A tyrosine lies on a strand of Hfq, a bacterial RNA-binding protein, offering a binder both a ring to lean on and a hydroxyl for hydrogen bonds. Nearby are a strand edge and a partly hydrophobic helix.

The Hfq target: MPKIVINQQDTFLNLVRKEAVPVTVYLVNGFQLRGIVRGFDQFTVVLENEGRQMLVYKHALSTIAPSRPINLHAAQQQYLQQLQQAQQAGHAQQGAQGPHPASPPAPRREA

The starting 69-residue minibinder: ENYFLSLFFPKSPEVFERGIEALLRSVERGEEGYSLEEVRENFLRQVEEQGISESYRRRVERVFDRFLN

Predicted structure:
Amino acid sequence: MPKIVINQQDTFLNLVRKEAVPVTVYLVNGFQLRGIVRGFDQFTVVLENEGRQMLVYKHALSTIAPSRPINLHAAQQQYLQQLQQAQQAGHAQQGAQGPHPASPPAPRREA
Amino acid sequence: ENYFLSLFFPKSPEVFERGIEALLRSVERGEEGYSLEEVRENFLRQVEEQGISESYRRRVERVFDRFLN
Repeated sequence: MPKIVINQQDTFLNLVRKEAVPVTVYLVNGFQLRGIVRGFDQFTVVLENEGRQMLVYKHALSTIAPSRPINLHAAQQQYLQQLQQAQQAGHAQQGAQGPHPASPPAPRREA
Repeated sequence: ENYFLSLFFPKSPEVFERGIEALLRSVERGEEGYSLEEVRENFLRQVEEQGISESYRRRVERVFDRFLN
């Protein structure tokens, strides 16, 4: 029986998305992007700046830095609960897949 | 206070080094709320959490050494 695996990366992305925390995204080529995380999944992050949305692949990212301190411990509990509720509603048929270990699907549909 | 950095580890550590170096320069300029030590600690924690190889870790740690020394 697969467990729901939540890494700190997904917990962080869900928190900054839910609270609309402005972030600075450092790309692997050294460029910086600023914006709000609007969604994410196993392979991608959607960043919004001034009404424009950008799809960024996680393999092009180096670091995402929030503009203010965040509490990951509390966010991890909330995100886990959110995923468990979605699993109950939709029958958890899909496993996480991707180049990173423990990269569960992003909970951004129907929200 | 405590900022959490979300680190993404591309397959090529030299590609990651460019991105982390840009972050560290921003920290040195006072543009981020982190100290260089906090960034290093965050990196080490996520290396363990994500199962990043020792050789990958050592290559990136040399970047930190340049900024901490």

All structures and outcomes here are computed, and none has been tested by experiment. Target residues are marked as Hfq's; all others belong to the binder.

## Ser6Leu, Lys11Glu, Ile20Leu

Strand residue Ser6 touches Hfq Phe12, loop residue Lys11 has no steady contact, and the first helix's Ile20 bonds through its backbone to Hfq Ser62. What happens when all three change?

The variant ranks higher and becomes the current lead. Leu20 loses the bond, but Leu6 nestles among Hfq Gln9, Phe12, Leu13 and Ile64, plausibly covering a greasy patch that serine cannot.

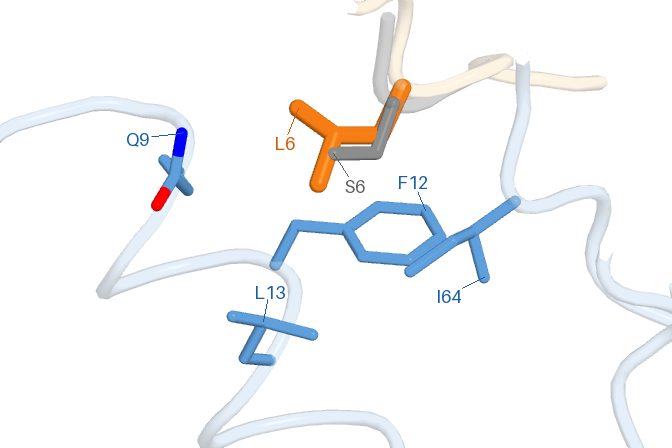
Ser6Leu (old side chain gray, new orange) beside Hfq Gln9, Phe12, Leu13 and Ile64 (blue). Here and below, any dashes link polar atoms that lie close in one sampled model; the text goes by what most predictions agree on, which may be fewer bonds.

## Leu5Arg, Arg18Val

Leu5, on the strand, rests against Hfq Ala65, while helical Arg18 grazes Hfq Val28 and Gly30. How do arginine and valine fare there?

The modelled interaction gets weaker. The binder shifts, with Arg5 meeting Hfq Leu72 and Val18 meeting Hfq Val28 and Asn29. Tyr3 and Phe4 lose contacts, which may explain the drop.

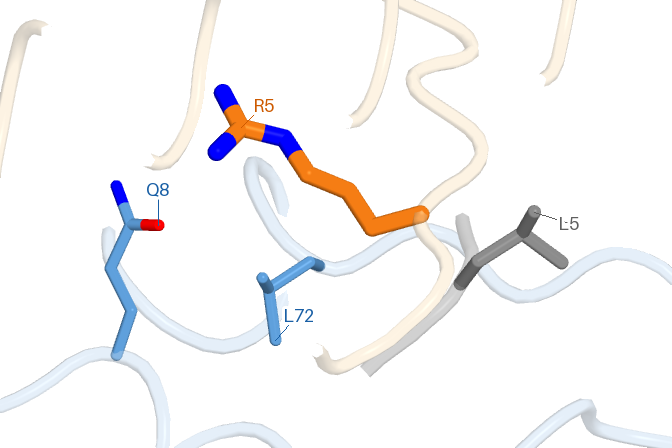
Leu5Arg near Hfq Gln8 and Leu72, with the old binder overlaid on the new pose.

## Leu7Phe, Gln50Arg

Strand residue Leu7 lies on Hfq Thr63; Gln50, in the second helix, has no steady partner. Do a ring and a charge make a difference?

This is a better predicted binder, and both changes stay. Phe7 keeps the same partner, Leu5 joins it, and Tyr34 reaches Hfq Pro66. Other contacts disappear, leaving the cause unclear.

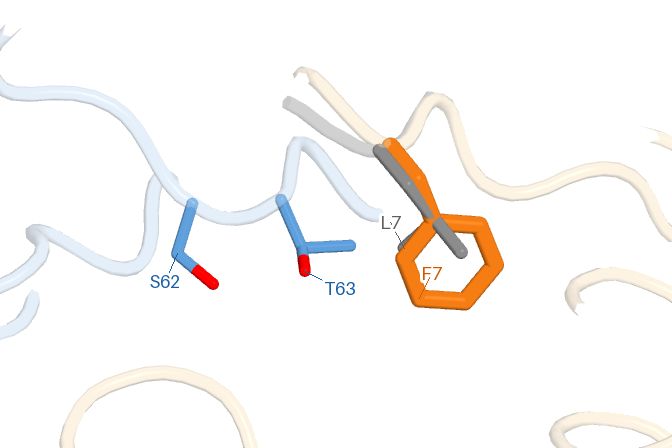
Leu7Phe beside Hfq Ser62 and Thr63.

## Glu1Ser, Leu6Phe, Tyr34Phe

Terminal Glu1 makes no lasting contact, Leu6 touches Hfq Gln9 and Phe12, and loop residue Tyr34 hydrogen-bonds to the backbone of Hfq Pro66. What does replacing them do?

The modelled interaction gets stronger, so this becomes the current lead. Ser1 only brushes the target and Phe34 lets go, but Phe6 adds Hfq Gln8 and Leu72, a wider reach that may contribute.

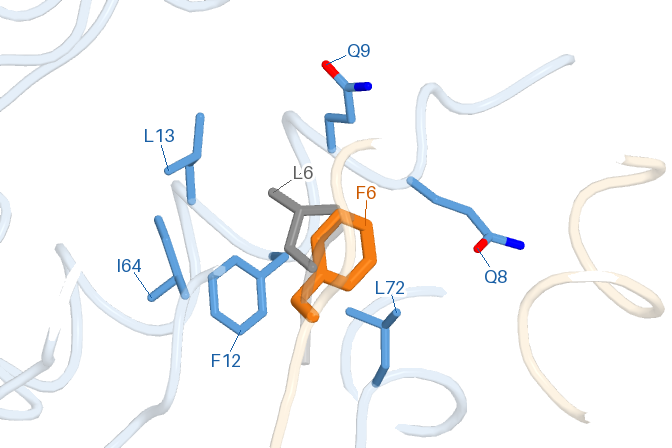
Leu6Phe among Hfq Gln8, Gln9, Phe12 and Leu72.

## Arg18Glu, Glu31Asn, Glu32Asp

Arg18 now leans on Hfq Asn29. In a loop, Glu31 lacks a steady partner and Glu32 hydrogen-bonds to Hfq Tyr26. How do other polar residues compare?

The variant ranks lower. Glu18 and Asp32 hardly reach the target, and Ser26 loses its bonds to Hfq Tyr26 and Gln32. Aspartate may be too short to support this network.

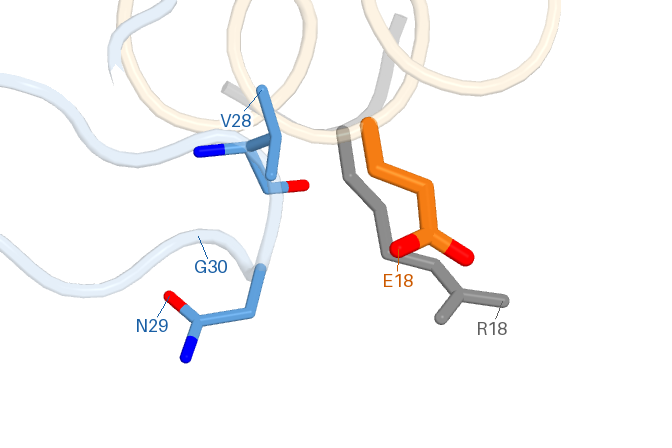
Arg18Glu near Hfq Val28, Asn29 and Gly30.

## Ser1Thr, Tyr3Arg, Phe4Arg

In the opening loop, Ser1 and Phe4 skim the target, while Tyr3 touches Hfq Leu72 and pairs backbones with Hfq Ile70. What do a threonine and two arginines bring?

Together they are predicted to be neutral, and are not kept. Arg3 preserves the tyrosine's contacts and Arg4 finds Hfq Pro69, suggesting an adaptable loop.

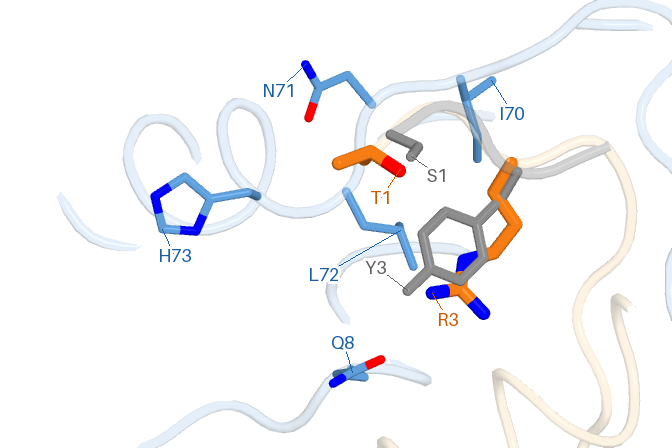
Tyr3Arg and Ser1Thr near Hfq Ile70, Asn71 and Leu72.

## Tyr3Phe, Ser26Asp

Tyr3 sits against Hfq Leu72, and helical Ser26 bonds to Hfq Tyr26 and Gln32. What if one sheds its hydroxyl and the other turns acidic?

The result is a poorer predicted binder. Phe3 slips off Hfq Leu72, though Asp26 retains both bonds. Lost packing or the cost of burying a charge could be responsible.

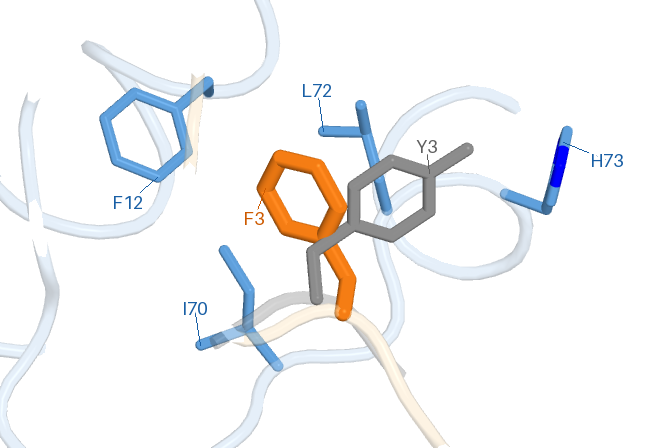
Tyr3Phe near Hfq Phe12, Ile70 and Leu72.

## Arg18Pro, Glu31Phe

Arg18 contacts Hfq Asn29, whereas Glu31 holds nothing steadily. How does the binder take a helical proline and a loop phenylalanine?

Its rank hardly moves, and the current lead stands. Pro18 only grazes Hfq, Phe31 finds no partner, and Ser26 loses its bond to Hfq Gln32. Both changed positions seem peripheral.

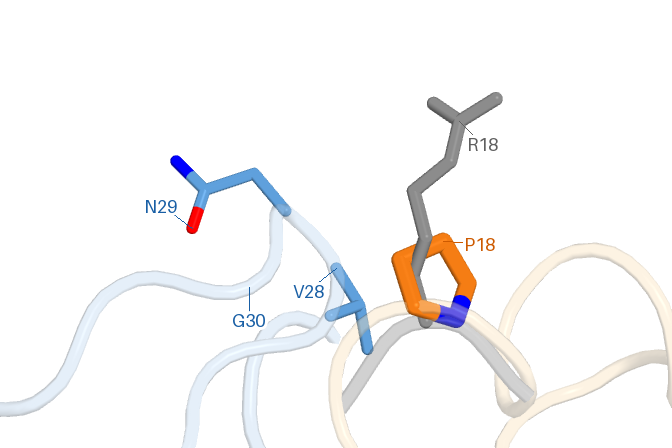
Arg18Pro beside Hfq Val28, Asn29 and Gly30.

## Phe8Ile, Leu23Phe

Just past the strand, Phe8 fits among Hfq Gln9, Leu13, Leu61, Ser62 and Ile64. Helical Leu23 meets Hfq Tyr26 and Thr63. What if one loses a ring and the other gains one?

The variant ranks far lower. It cannot be placed reliably on Hfq, so there are no contacts to explain the fall.

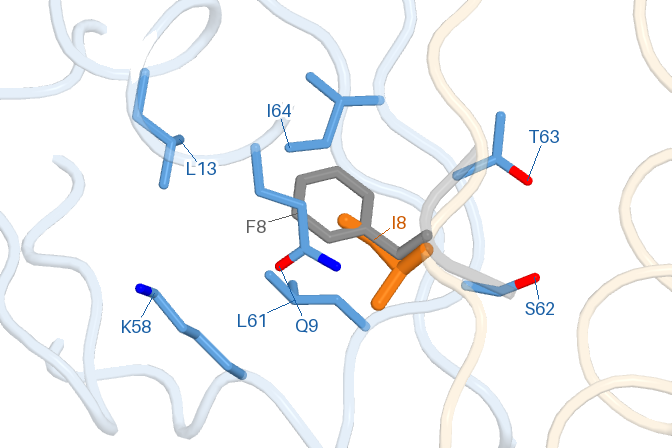
Phe8Ile with Hfq Gln9, Leu13, Leu61 and Ile64.

## Phe8Ile, Phe9Leu, Ser26Glu

Phe8 occupies that same pocket, neighbouring Phe9 brushes Hfq Ser62, and Ser26 bonds to Hfq Tyr26 and Gln32. How does isoleucine fare in different company?

The modelled interaction gets much weaker. Ile8 no longer reaches Hfq Leu13, Leu9 stays marginal, and Glu26 makes neither bond. An underfilled pocket and the broken bonds may both contribute.

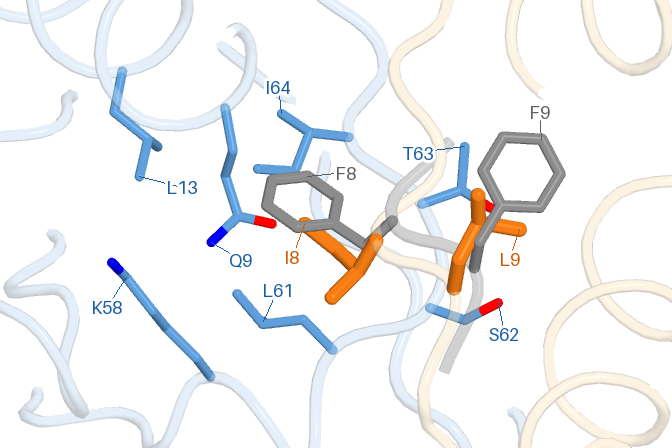
Phe8Ile and Phe9Leu near Hfq Leu13, Leu61, Ser62 and Ile64.

## Tyr3Trp, Phe6Leu

Tyr3 and Phe6 both touch Hfq Leu72, with Phe6 also on Hfq Gln8, Gln9 and Phe12. What follows from enlarging the first and shrinking the second?

The pair is predicted to be beneficial and is carried forward. Trp3 spreads along Hfq's Pro66 to Pro69 loop, Leu6 reaches Hfq Leu13, and Phe4 settles onto Hfq Gln8, Phe12 and Leu72. Leucine may leave room for Phe4, so the preferred size at position 6 probably depends on its neighbours.

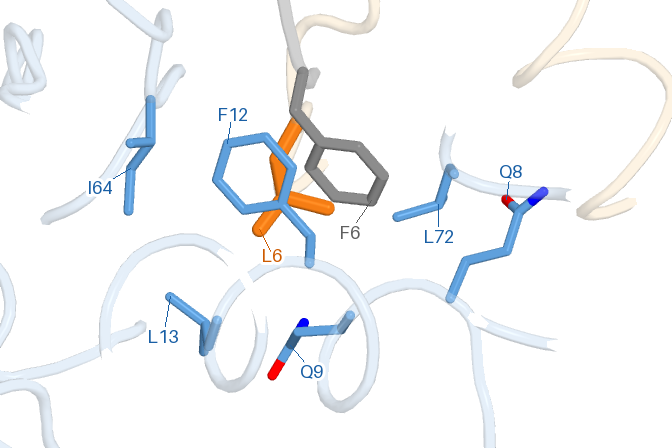
Phe6Leu among Hfq Gln9, Phe12, Leu13 and Leu72.

## Leu23Phe, Glu31Leu, Glu49Gly

Leu23 lies against Hfq Tyr26 and Thr63, Glu31 skims Hfq Gln32 and Arg34, and the second helix's Glu49 bonds to Hfq Gln8. What comes of adding a ring and removing two acids?

This is a far poorer predicted binder. Phe23 keeps its partners, but Gly49 makes no contact and Ser26 loses Hfq Gln32. The ring may crowd the site, or glycine may loosen its helix.

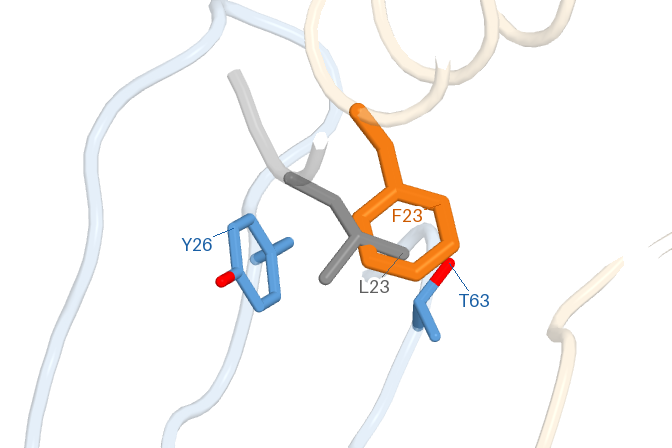
Leu23Phe against Hfq Tyr26 and Thr63.

## Phe8Leu, Ala22Ser

Phe8 sits by Hfq Leu61 and Ile64, and helical Ala22 by Hfq Tyr26 and Gly30. How do leucine and serine compare?

The variant ranks about level and is set aside. Leu8 retains much of the pocket, while Ser22 bonds to Hfq Gly30 and Gln32. Leucine may fit adequately, or the new bonds may offset a loss.

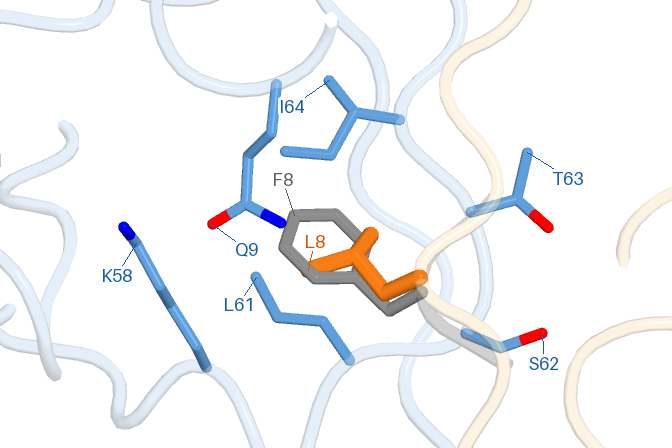
Phe8Leu among Hfq Lys58, Leu61, Thr63 and Ile64.

## Leu6Tyr, Leu20Phe, Glu49Arg

Leu6 touches Hfq Gln9, Phe12 and Leu13, Leu20 grazes Hfq Ser62, and Glu49 bonds to Hfq Gln8. Do larger side chains matter here?

The modelled interaction is essentially unchanged, so the current lead remains. Tyr6 trades Hfq Leu13 for a bond to Hfq Gln9, Phe20 stays marginal, and Arg49 touches Hfq Gln8 without bonding. Gains and losses may cancel.

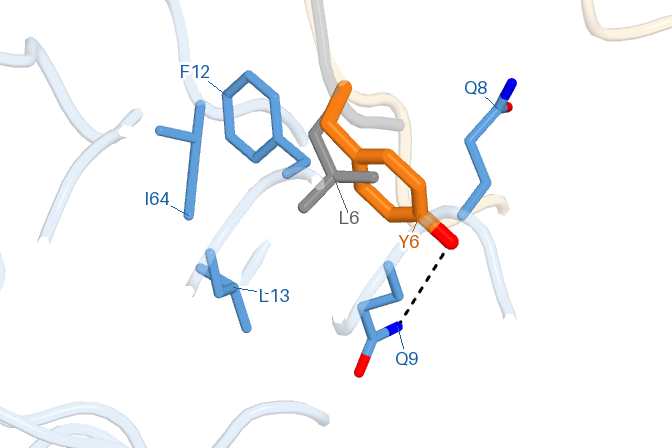
Leu6Tyr beside Hfq Gln9, Phe12 and Leu13.

## Phe7Tyr, Arg18Ile

Phe7 rests on Hfq Thr63, and Arg18 on Hfq Asn29. What does adding a hydroxyl and dropping a charge do?

The changes are predicted to be neutral and are left behind. Both contacts persist and Ile18 adds Hfq Val28, suggesting that neither hydroxyl nor charge matters much.

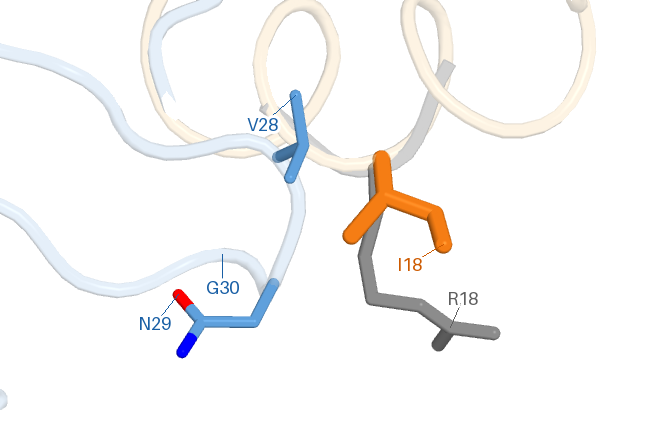
Arg18Ile near Hfq Val28, Asn29 and Gly30.

## Phe4Asn, Phe7Leu, Phe8Glu

Phe4 meets Hfq Gln8, Phe12, Ile70 and Leu72, Phe7 covers Hfq Thr63, and Phe8 fills its pocket. What happens without these rings?

The combination is predicted to be deleterious. Leu7 holds its place, and Asn4 and Glu8 bond to Hfq Ile70 and Gln9 respectively. However, Asn4 leaves Hfq Phe12 and Glu8 leaves Hfq Lys58 and Ile64. The bonds probably cannot repay the lost hydrophobic burial.

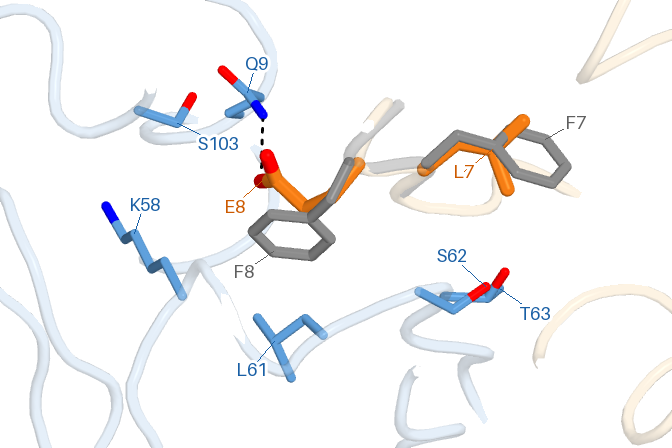
Phe8Glu and Phe7Leu near Hfq Gln9, Leu61 and Thr63, with the old binder overlaid on the new pose.

## What Hfq wants from a binder

The best design overall is the Tyr3Trp, Phe6Leu variant: SNWFLLFFFPESPEVFERGLEALLRSVERGEEGFSLEEVRENFLRQVEERGISESYRRRVERVFDRFLN

It is a far better predicted binder than the start, from which it differs by Glu1Ser, Tyr3Trp, Ser6Leu, Leu7Phe, Lys11Glu, Ile20Leu, Tyr34Phe and Gln50Arg.

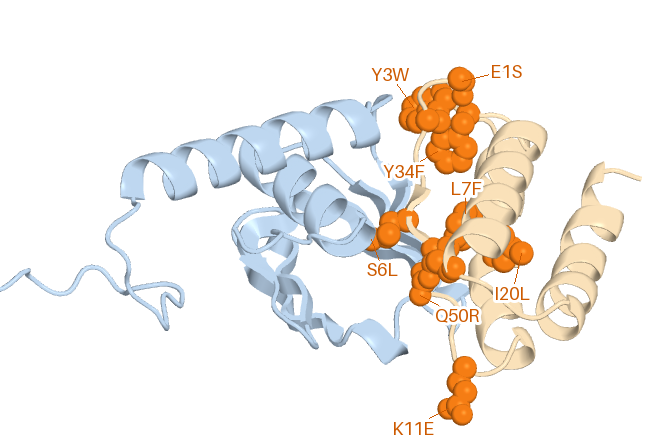
The final complex, with Hfq pale blue, the binder pale orange and side chains that differ from the start as orange spheres.

The predictions favor a short strand segment whose backbone, at positions 6 and 8, pairs with Hfq Ile64 and Ser62. Its side chains and their neighbours are hydrophobic: Trp3 along Hfq's loop, Phe4 and Leu6 around Hfq Phe12, Phe7 on Hfq Thr63, and phenylalanine, or perhaps leucine, at position 8. Around Hfq Tyr26, they favor Leu23 for packing, with small Ser26 and longer Glu32 for hydrogen bonds. Positions 18 and 31 look tolerant.

The changes to avoid appear to be Phe8Ile and Leu23Phe above all, along with arginine at 5, acids at 8 or 26, and a shorter acid at 32, though each comes only in combination with others.